The starting design was an 84-residue helical minibinder set against the TfoX N-terminal domain-containing protein of Micrococcus terreus.

Target sequence: MTTRADCPDSTGLRPSQAEYLLRTMIAGRTDVAGDVQEKTMFGQRAFMVRGALAVTIGTDGLLVRVDPDRSALLQGRPGAEPARMGQKSMGPSWIRVDTAVLDAEALADWLSEAIDYNDLLTLP

Starting binder sequence: MSIEELVRRLERRGRPSRREYRALKRLLAEVPPLRFLPDIMESIERGEEKYDPAEENWVLFMLVVMLEDLERRERRVRRRRRRR

This is the structural model for those sequences.
Amino acid sequence: MTTRADCPDSTGLRPSQAEYLLRTMIAGRTDVAGDVQEKTMFGQRAFMVRGALAVTIGTDGLLVRVDPDRSALLQGRPGAEPARMGQKSMGPSWIRVDTAVLDAEALADWLSEAIDYNDLLTLP
Amino acid sequence: MSIEELVRRLERRGRPSRREYRALKRLLAEVPPLRFLPDIMESIERGEEKYDPAEENWVLFMLVVMLEDLERRERRVRRRRRRR
Repeated sequence: MTTRADCPDSTGLRPSQAEYLLRTMIAGRTDVAGDVQEKTMFGQRAFMVRGALAVTIGTDGLLVRVDPDRSALLQGRPGAEPARMGQKSMGPSWIRVDTAVLDAEALADWLSEAIDYNDLLTLP
Repeated sequence: MSIEELVRRLERRGRPSRREYRALKRLLAEVPPLRFLPDIMESIERGEEKYDPAEENWVLFMLVVMLEDLERRERRVRRRRRRR
């Protein structure tokens, strides 16, 4: 019998580690660093880029806003699943990722997907 | 009521009143990125879906964040039209 508690990857990120890395990675990206706003409520943190939500992080993991045309491909990544709010799907742009199966490189890849889509939403 | 004022109220209270929920549902029905939220809010109000407090707080958090997202999008659209 296998469960999440039996996950083999002990090098994965906890949500607080993912939050720290996200902030650090975003601060190091000169293409967006001057246009980031953070909003924190109820133990969840949102990173808004150019006024549009890019990612959130909290105890429930990472929520990533992605290009809907790439969603099926991205949902094949480890720990990824369609995001839900209650029983309702949030639609193809919204992917939930369990940080316990992510390392820093994989987290950076998710951030890049979010920023790529954010560029489509916010740049002329 | 402005989106900024609504956000401040939700941050102070942690949840909207019933009147605020009804106003939010009308507003959100007009905004494509937020269309999924009115159905969820209505289900919670009717007791048809159970959320623990953490899940309800998540819904409110997303509402706050996405309303700000919408307001900023509206500002970008207005700036582009002025340049024309």

All structures and binding changes described here came from a computational model's assessment of each interface, and none was measured.

The binder's fourth helix lay across the target's strands, presenting W58, F61, M62, V64, V65 and M66 to a largely nonpolar surface. Further along that helix, E68 and D69 formed salt bridges with target K39 and R65, respectively. The third helix and the loop after it met the target loop running from M85 to M90, while E11 reached target K39 from the first helix. Each variant was made from the best design so far, called the template.

## Variant 1: V65A

V65A shortened a fourth-helix residue that rested against target A46, M48 and L53. After this substitution, the binder was predicted to bind far more loosely, and the template stayed. The model could not place the variant reliably. Alanine probably left too much of this nonpolar patch uncovered.

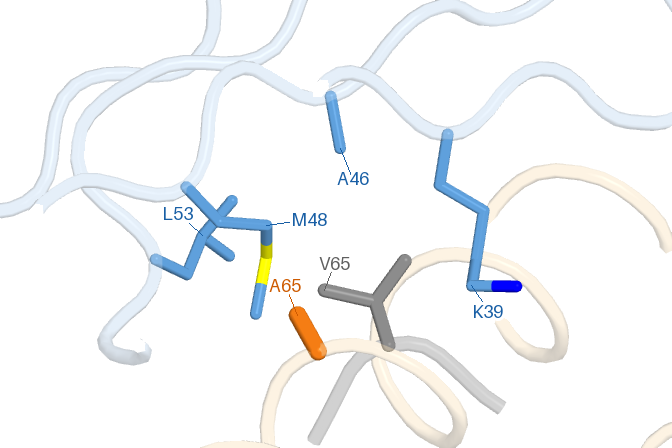
V65A overlaid on the template's pose near target A46, M48 and L53, with the old side chain gray, the new one orange and target residues blue. Here and below, any dashes link polar atoms that lie close in one sampled model; the discussion ignores those that don't recur across predictions.

## Variant 2: D69L

D69L replaced an aspartate that touched target A52, hydrogen-bonded to the L53 backbone and paired with R65. With leucine there, the complex was expected to form much less readily, so aspartate remained. No dependable binding arrangement emerged. Leucine has a similar branched shape, but its side chain can make neither polar interaction, which likely explained the loss.

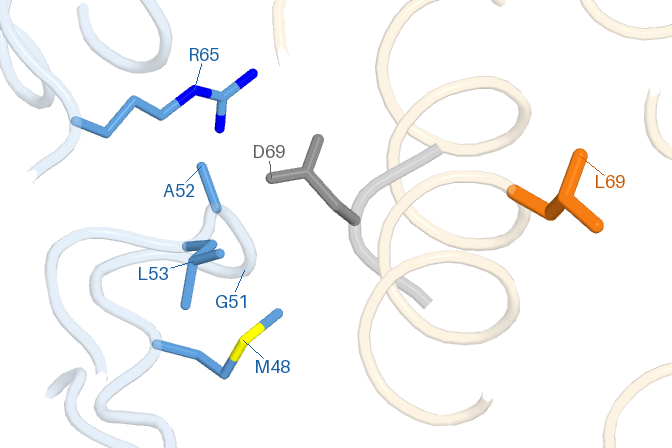
D69L overlaid on the template's pose beside target A52, L53 and R65.

## Variant 3: M66V

M66V changed a fourth-helix methionine lying against target L53 and W94. Versus the template, the variant bound far worse in the prediction and was dropped. Its position on the target was uncertain. Valine may have lacked the reach of methionine, and its branching near the backbone also suits helices less well.

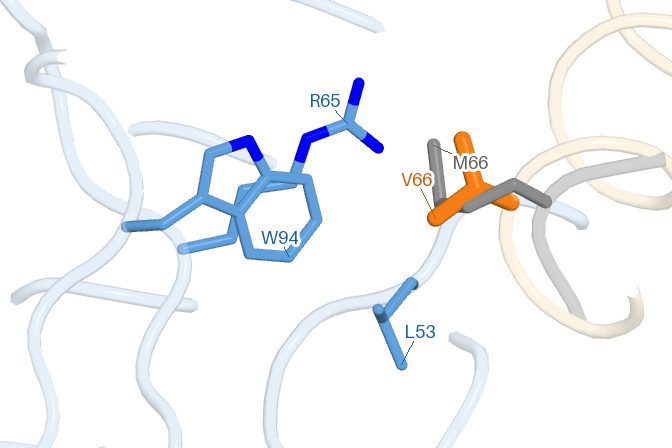
M66V with target L53, R65 and W94.

## Variant 4: L37Y+D69Y+R76D

L37Y+D69Y+R76D altered both the third and fourth helices. Binder L37 had touched target M85, D69 had engaged target A52, L53 and R65, and R76 had met target T122 and hydrogen-bonded to the R50 backbone. After these substitutions, modelled binding was far looser, and none was kept. There was no trustworthy pose to inspect. Losing the D69 carboxylate was a plausible cause, given D69L, but the effects could not be separated.

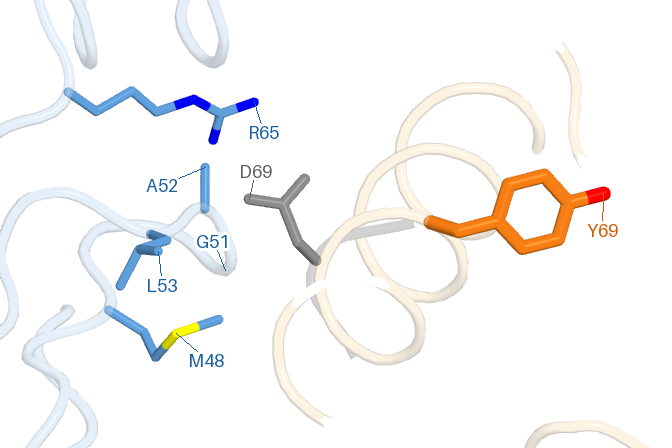
D69Y overlaid on the template's pose near target A52, L53 and R65.

## Variant 5: F61R

F61R put a charge in place of a fourth-helix ring nestled among target M41, Q44, R45, A46 and T56. With arginine, the complex was predicted to form far less readily, and the template stood. The model settled on no convincing placement. Burying a charge where an aromatic ring had fitted was probably costly.

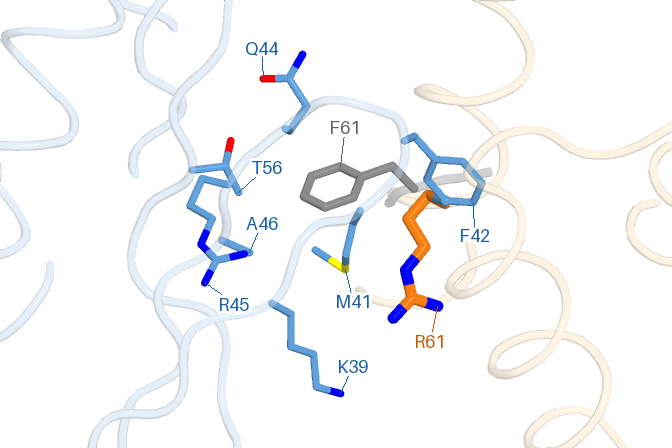
F61R among target M41, Q44, R45, A46 and T56.

## Variant 6: M62S

M62S replaced a fourth-helix methionine that spanned target L63 and W94 in the strands and M85 in the loop. Against the template, computed binding was much worse, so methionine stayed. The new contacts could not be read with confidence. Small, polar serine presumably could not fill the hydrophobic space between those residues.

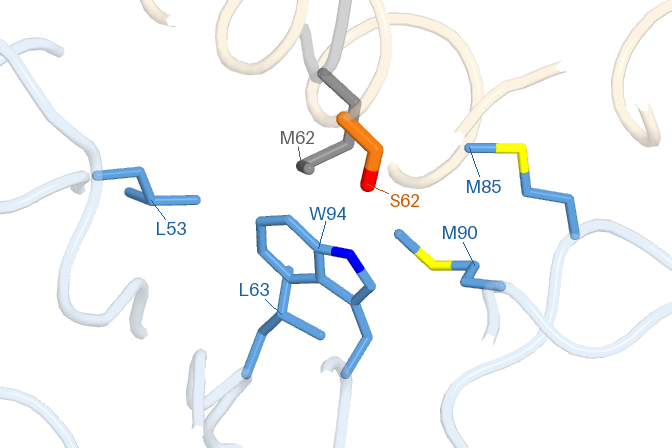
M62S with target L63, M85 and W94.

## Variant 7: F61G

F61G removed the side chain that sat among target M41, Q44, R45, A46 and T56. After its removal, the binder was expected to hold far more loosely, and the variant was discarded. No reliable complex resulted. Since glycine added no charge, loss of the ring was the simplest explanation shared with F61R, although glycine may also have weakened the helix.

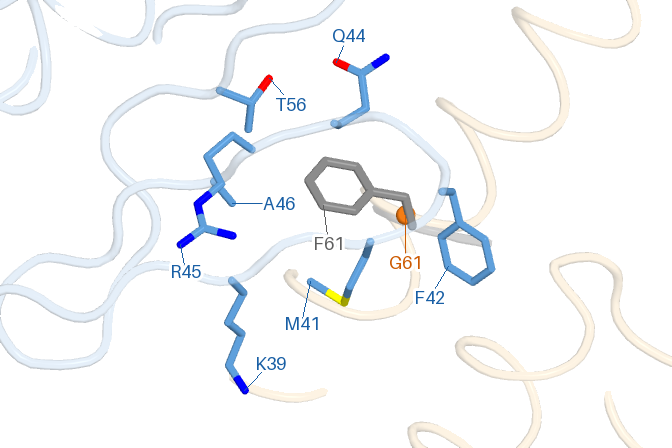
F61G beside target M41, Q44, R45, A46 and T56.

## Variant 8: E11R

E11R reversed the charge of the first-helix glutamate that paired with target K39. With this reversal, the complex was predicted to form about as readily as before, and the template was unchanged. The arginine sat near the similarly charged K39. Binder V64 lost contact with that lysine, while binder L60 gained contact with target F42. The E11 salt bridge therefore appeared dispensable.

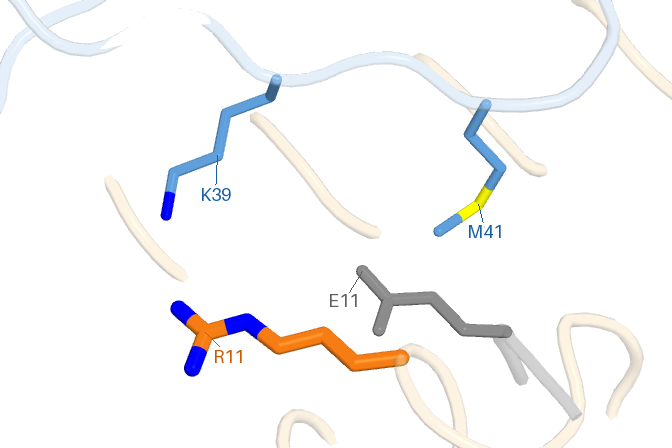
E11R near target K39 and M41.

## Variant 9: Y51F

Y51F removed the hydroxyl from a binder loop tyrosine that hydrogen-bonded to the target M85 backbone and lay against G86. Versus the template, it was predicted to bind better, and it became the new template.

Phenylalanine kept the G86 contact without the hydrogen bond, and binder L60 met target F42. That contact had also appeared with E11R, without benefit, so it was a weak explanation. Possibly the hydroxyl's bond had not repaid the cost of taking it out of water.

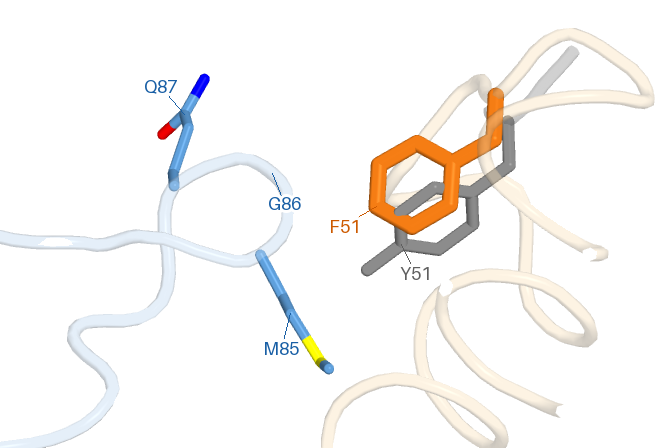
Y51F beside target M85, G86 and Q87.

## Variant 10: E68K

E68K reversed the charge of a fourth-helix glutamate that formed a salt bridge with target K39 and, in this template, touched M48. After the substitution, predicted binding was far looser, so glutamate was retained. The binder had no well-defined placement. Repulsion from K39 was a likely cause, and the contrast with E11R suggested that E68 was that lysine's more important partner.

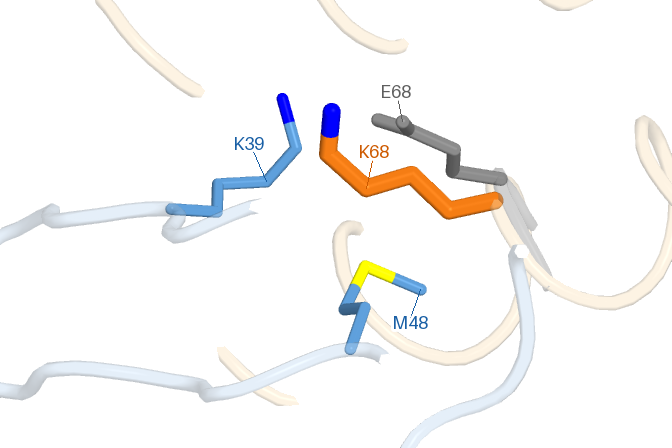
E68K overlaid on the template's pose near target K39 and M48.

## Variant 11: V65L

V65L enlarged the binder valine facing target A46, M48 and L53. With leucine, the complex was expected to form much less readily, and the template stayed. The model offered no credible pose. Since alanine had also fared badly, the site seemed to require a side chain close to valine in size and shape.

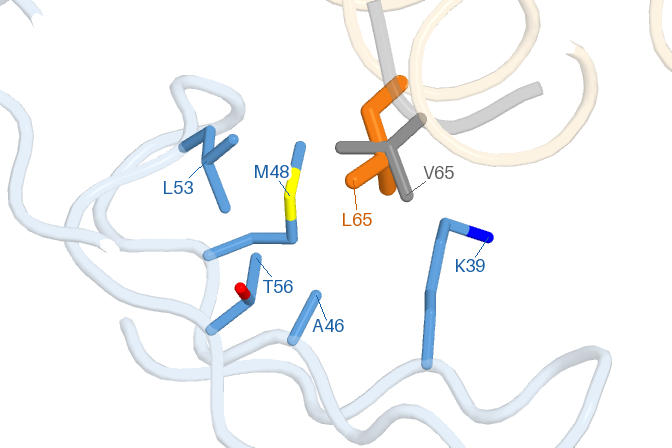
V65L with target A46, M48 and L53.

## Variant 12: F61T

F61T placed a small, branched, polar residue where the binder's ring had met target M41, Q44, R45, A46 and T56. Compared with the template, it bound far worse in the model and was set aside. Its placement was again unresolved. Three chemically different replacements had now given the same result, pointing to a need for phenylalanine's broad nonpolar surface.

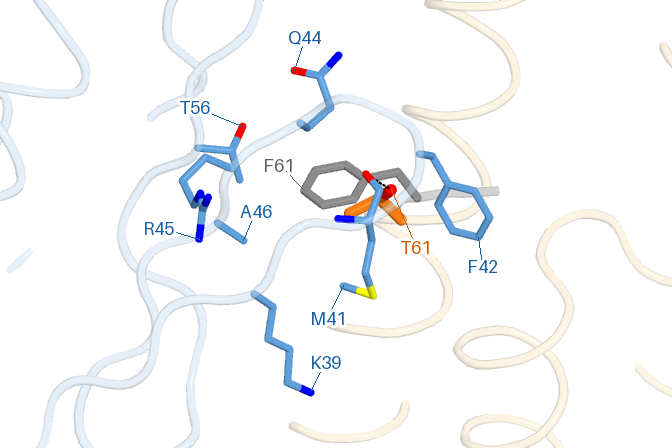
F61T among target M41, Q44, R45, A46 and T56.

## Variant 13: N57L

N57L replaced an asparagine early in the fourth helix that leaned on target F42. After this substitution, the binder was predicted to bind far more loosely, and asparagine stayed. Leucine still touched F42, and binder E11 gained contact with target M41. These contacts did not explain the loss, but an aromatic neighbor was evidently no guarantee that a more hydrophobic residue would help.

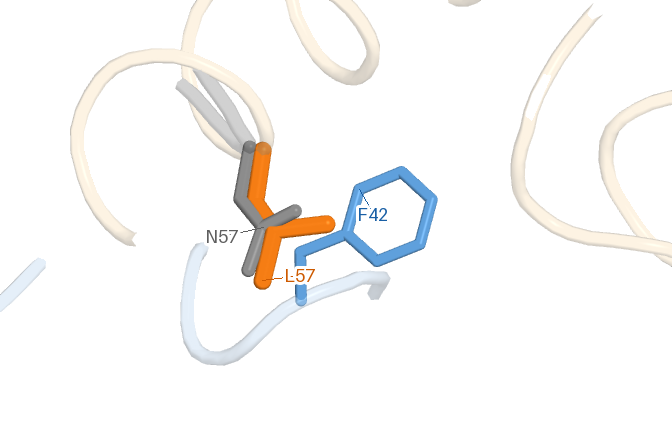
N57L beside target F42.

## Variant 14: R72Q

R72Q neutralized a fourth-helix arginine resting on target G51. With glutamine, the modelled complex formed about as readily, and the template kept arginine. Glutamine preserved the G51 contact, while binder F51 picked up target M85. A positive charge at this position seemed to matter little.

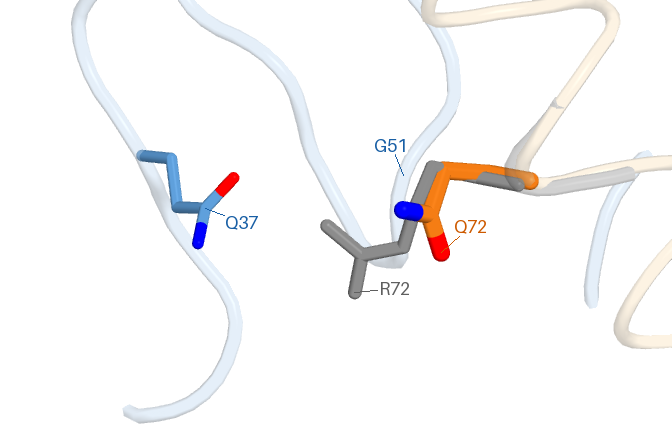
R72Q with target Q37 and G51.

## Variant 15: P33E

P33E changed a third-helix proline that had no consistent contact with the target. Versus the template, the variant was predicted to bind far better, and it became the template, carrying Y51F with it.

The glutamate formed a salt bridge with target R65 and both touched and hydrogen-bonded to S93 and Y117. A backbone hydrogen bond linked it to target W94. Elsewhere, binder E11 met target M41, and binder W58 met target R84. The gain probably arose because a carboxylate suited this cluster of positive charge and hydroxyl groups. Removing proline may also have freed the backbone to hydrogen-bond.

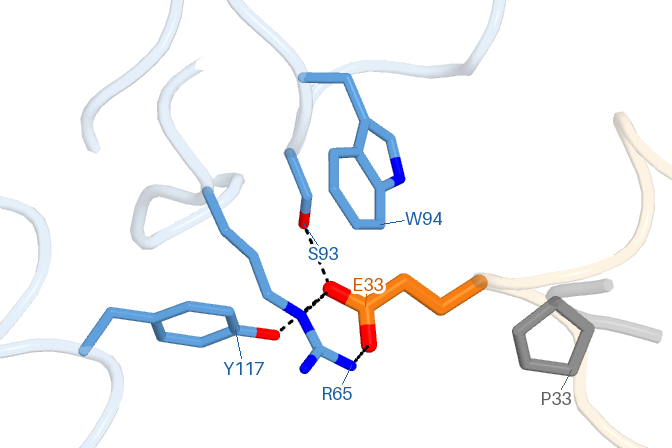
P33E with target R65, S93, W94 and Y117.

## Variant 16: F36I

F36I replaced a third-helix ring lying against target M85, M90 and W94. After the substitution, computed binding was looser, so phenylalanine remained. Isoleucine kept the methionine contacts and reached target K88, but lost W94. Binder E33 also lost its hold on target S93, and binder E11 left target M41. The ring may have both covered W94 and helped position the nearby E33.

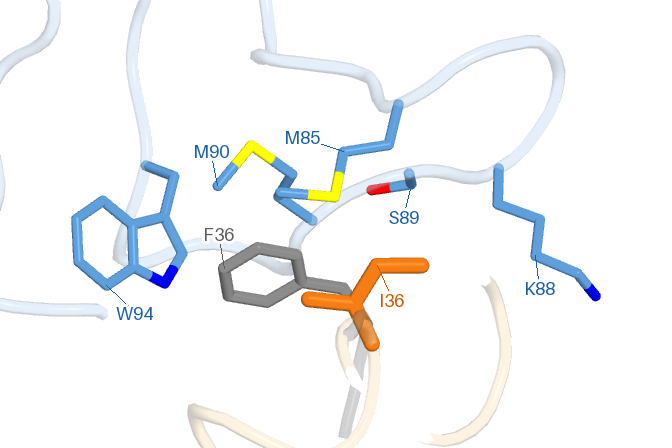
F36I among target M85, K88, M90 and W94.

## Variant 17: L60I+R72I+R80Q

L60I+R72I+R80Q fell entirely within the fourth helix. Binder L60 had touched target M41 and F42, R72 had rested on target G51, and R80 had hydrogen-bonded to the target T122 backbone. With all three substitutions, the complex was expected to form less readily, and none was carried forward.

I60 retained only F42, I72 still met G51, and Q80 made no lasting contact. Binder R76 shifted its packing from target T122 to R50, and binder R73 came near the positive charge of target R65. Lost contacts and repulsion could both have contributed, but no single substitution could be blamed.

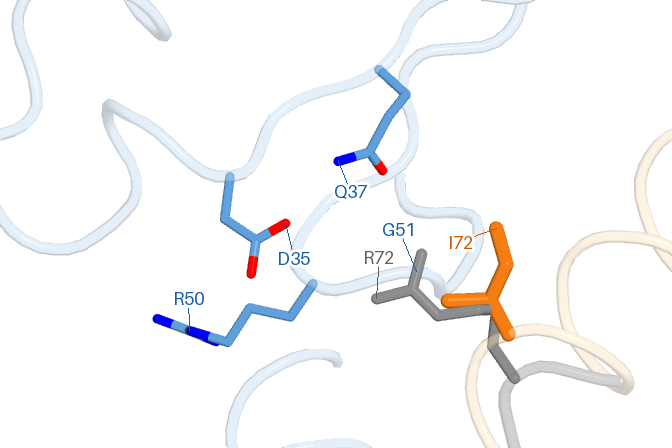
R72I near target D35, Q37, R50 and G51.

## Variant 18: P38V+I40V+P53E

P38V+I40V+P53E shortened a third-helix isoleucine touching target M85 and K88 and replaced prolines in the third and fourth helices, neither in regular contact with the target. Against the template, the combination was predicted to bind better and was adopted.

V40 kept the same partners, while V38 and E53 still made no sustained target contact. Binder D39 gained contact with target K88, and binder W58 lost target R84. Replacing the prolines may have steadied the helices, though the contacts gave no clear explanation and the credit belonged to the set.

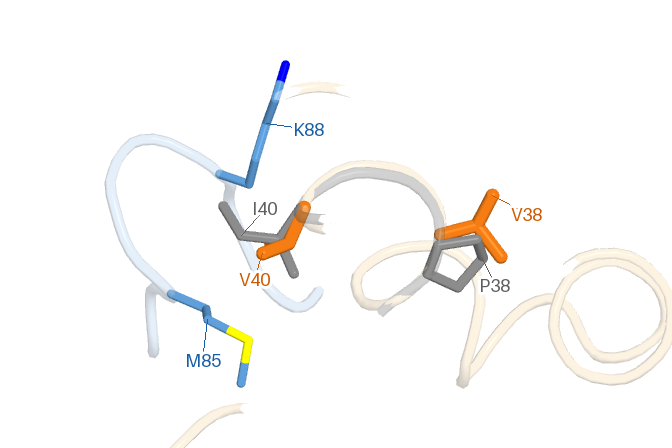
I40V and P38V with target M85 and K88.

## The resulting design

The best design was variant 18, which differed from the start by P33E+P38V+I40V+Y51F+P53E. It was predicted to bind far better than the starting design, and its interface was modelled with confidence.

Final binder sequence: MSIEELVRRLERRGRPSRREYRALKRLLAEVPELRFLVDVMESIERGEEKFDEAEENWVLFMLVVMLEDLERRERRVRRRRRRR

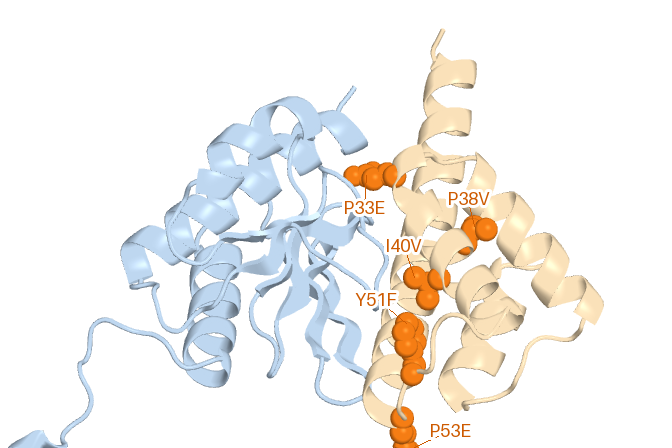
The whole final complex, with the target pale blue, the binder pale orange and the side chains that differ from the start as orange spheres.

## What the target wanted from a binder

The predictions favored a closely fitted hydrophobic face on the binder's fourth helix: phenylalanine at 61 against target M41, A46 and T56, long nonpolar methionines at 62 and 66 around target W94, and valine at 65 against target A46, M48 and L53. Along the target's M85 to M90 loop, they preferred phenylalanine to isoleucine at binder position 36 and to tyrosine at 51.

Around that core, they favored acidic binder residues, with E68 facing target K39 and both D69 and E33 facing target R65. E33, which also reached target S93 and Y117, gave the largest predicted gain. Binder positions 11 and 72 tolerated arginine and glutamine, respectively, while V38, V40 and E53 were supported only as a group.

The predictions argued against shrinking the core side chains or making them polar, enlarging binder V65 to leucine, replacing N57 with leucine, and giving up the negative charge at 68 or 69.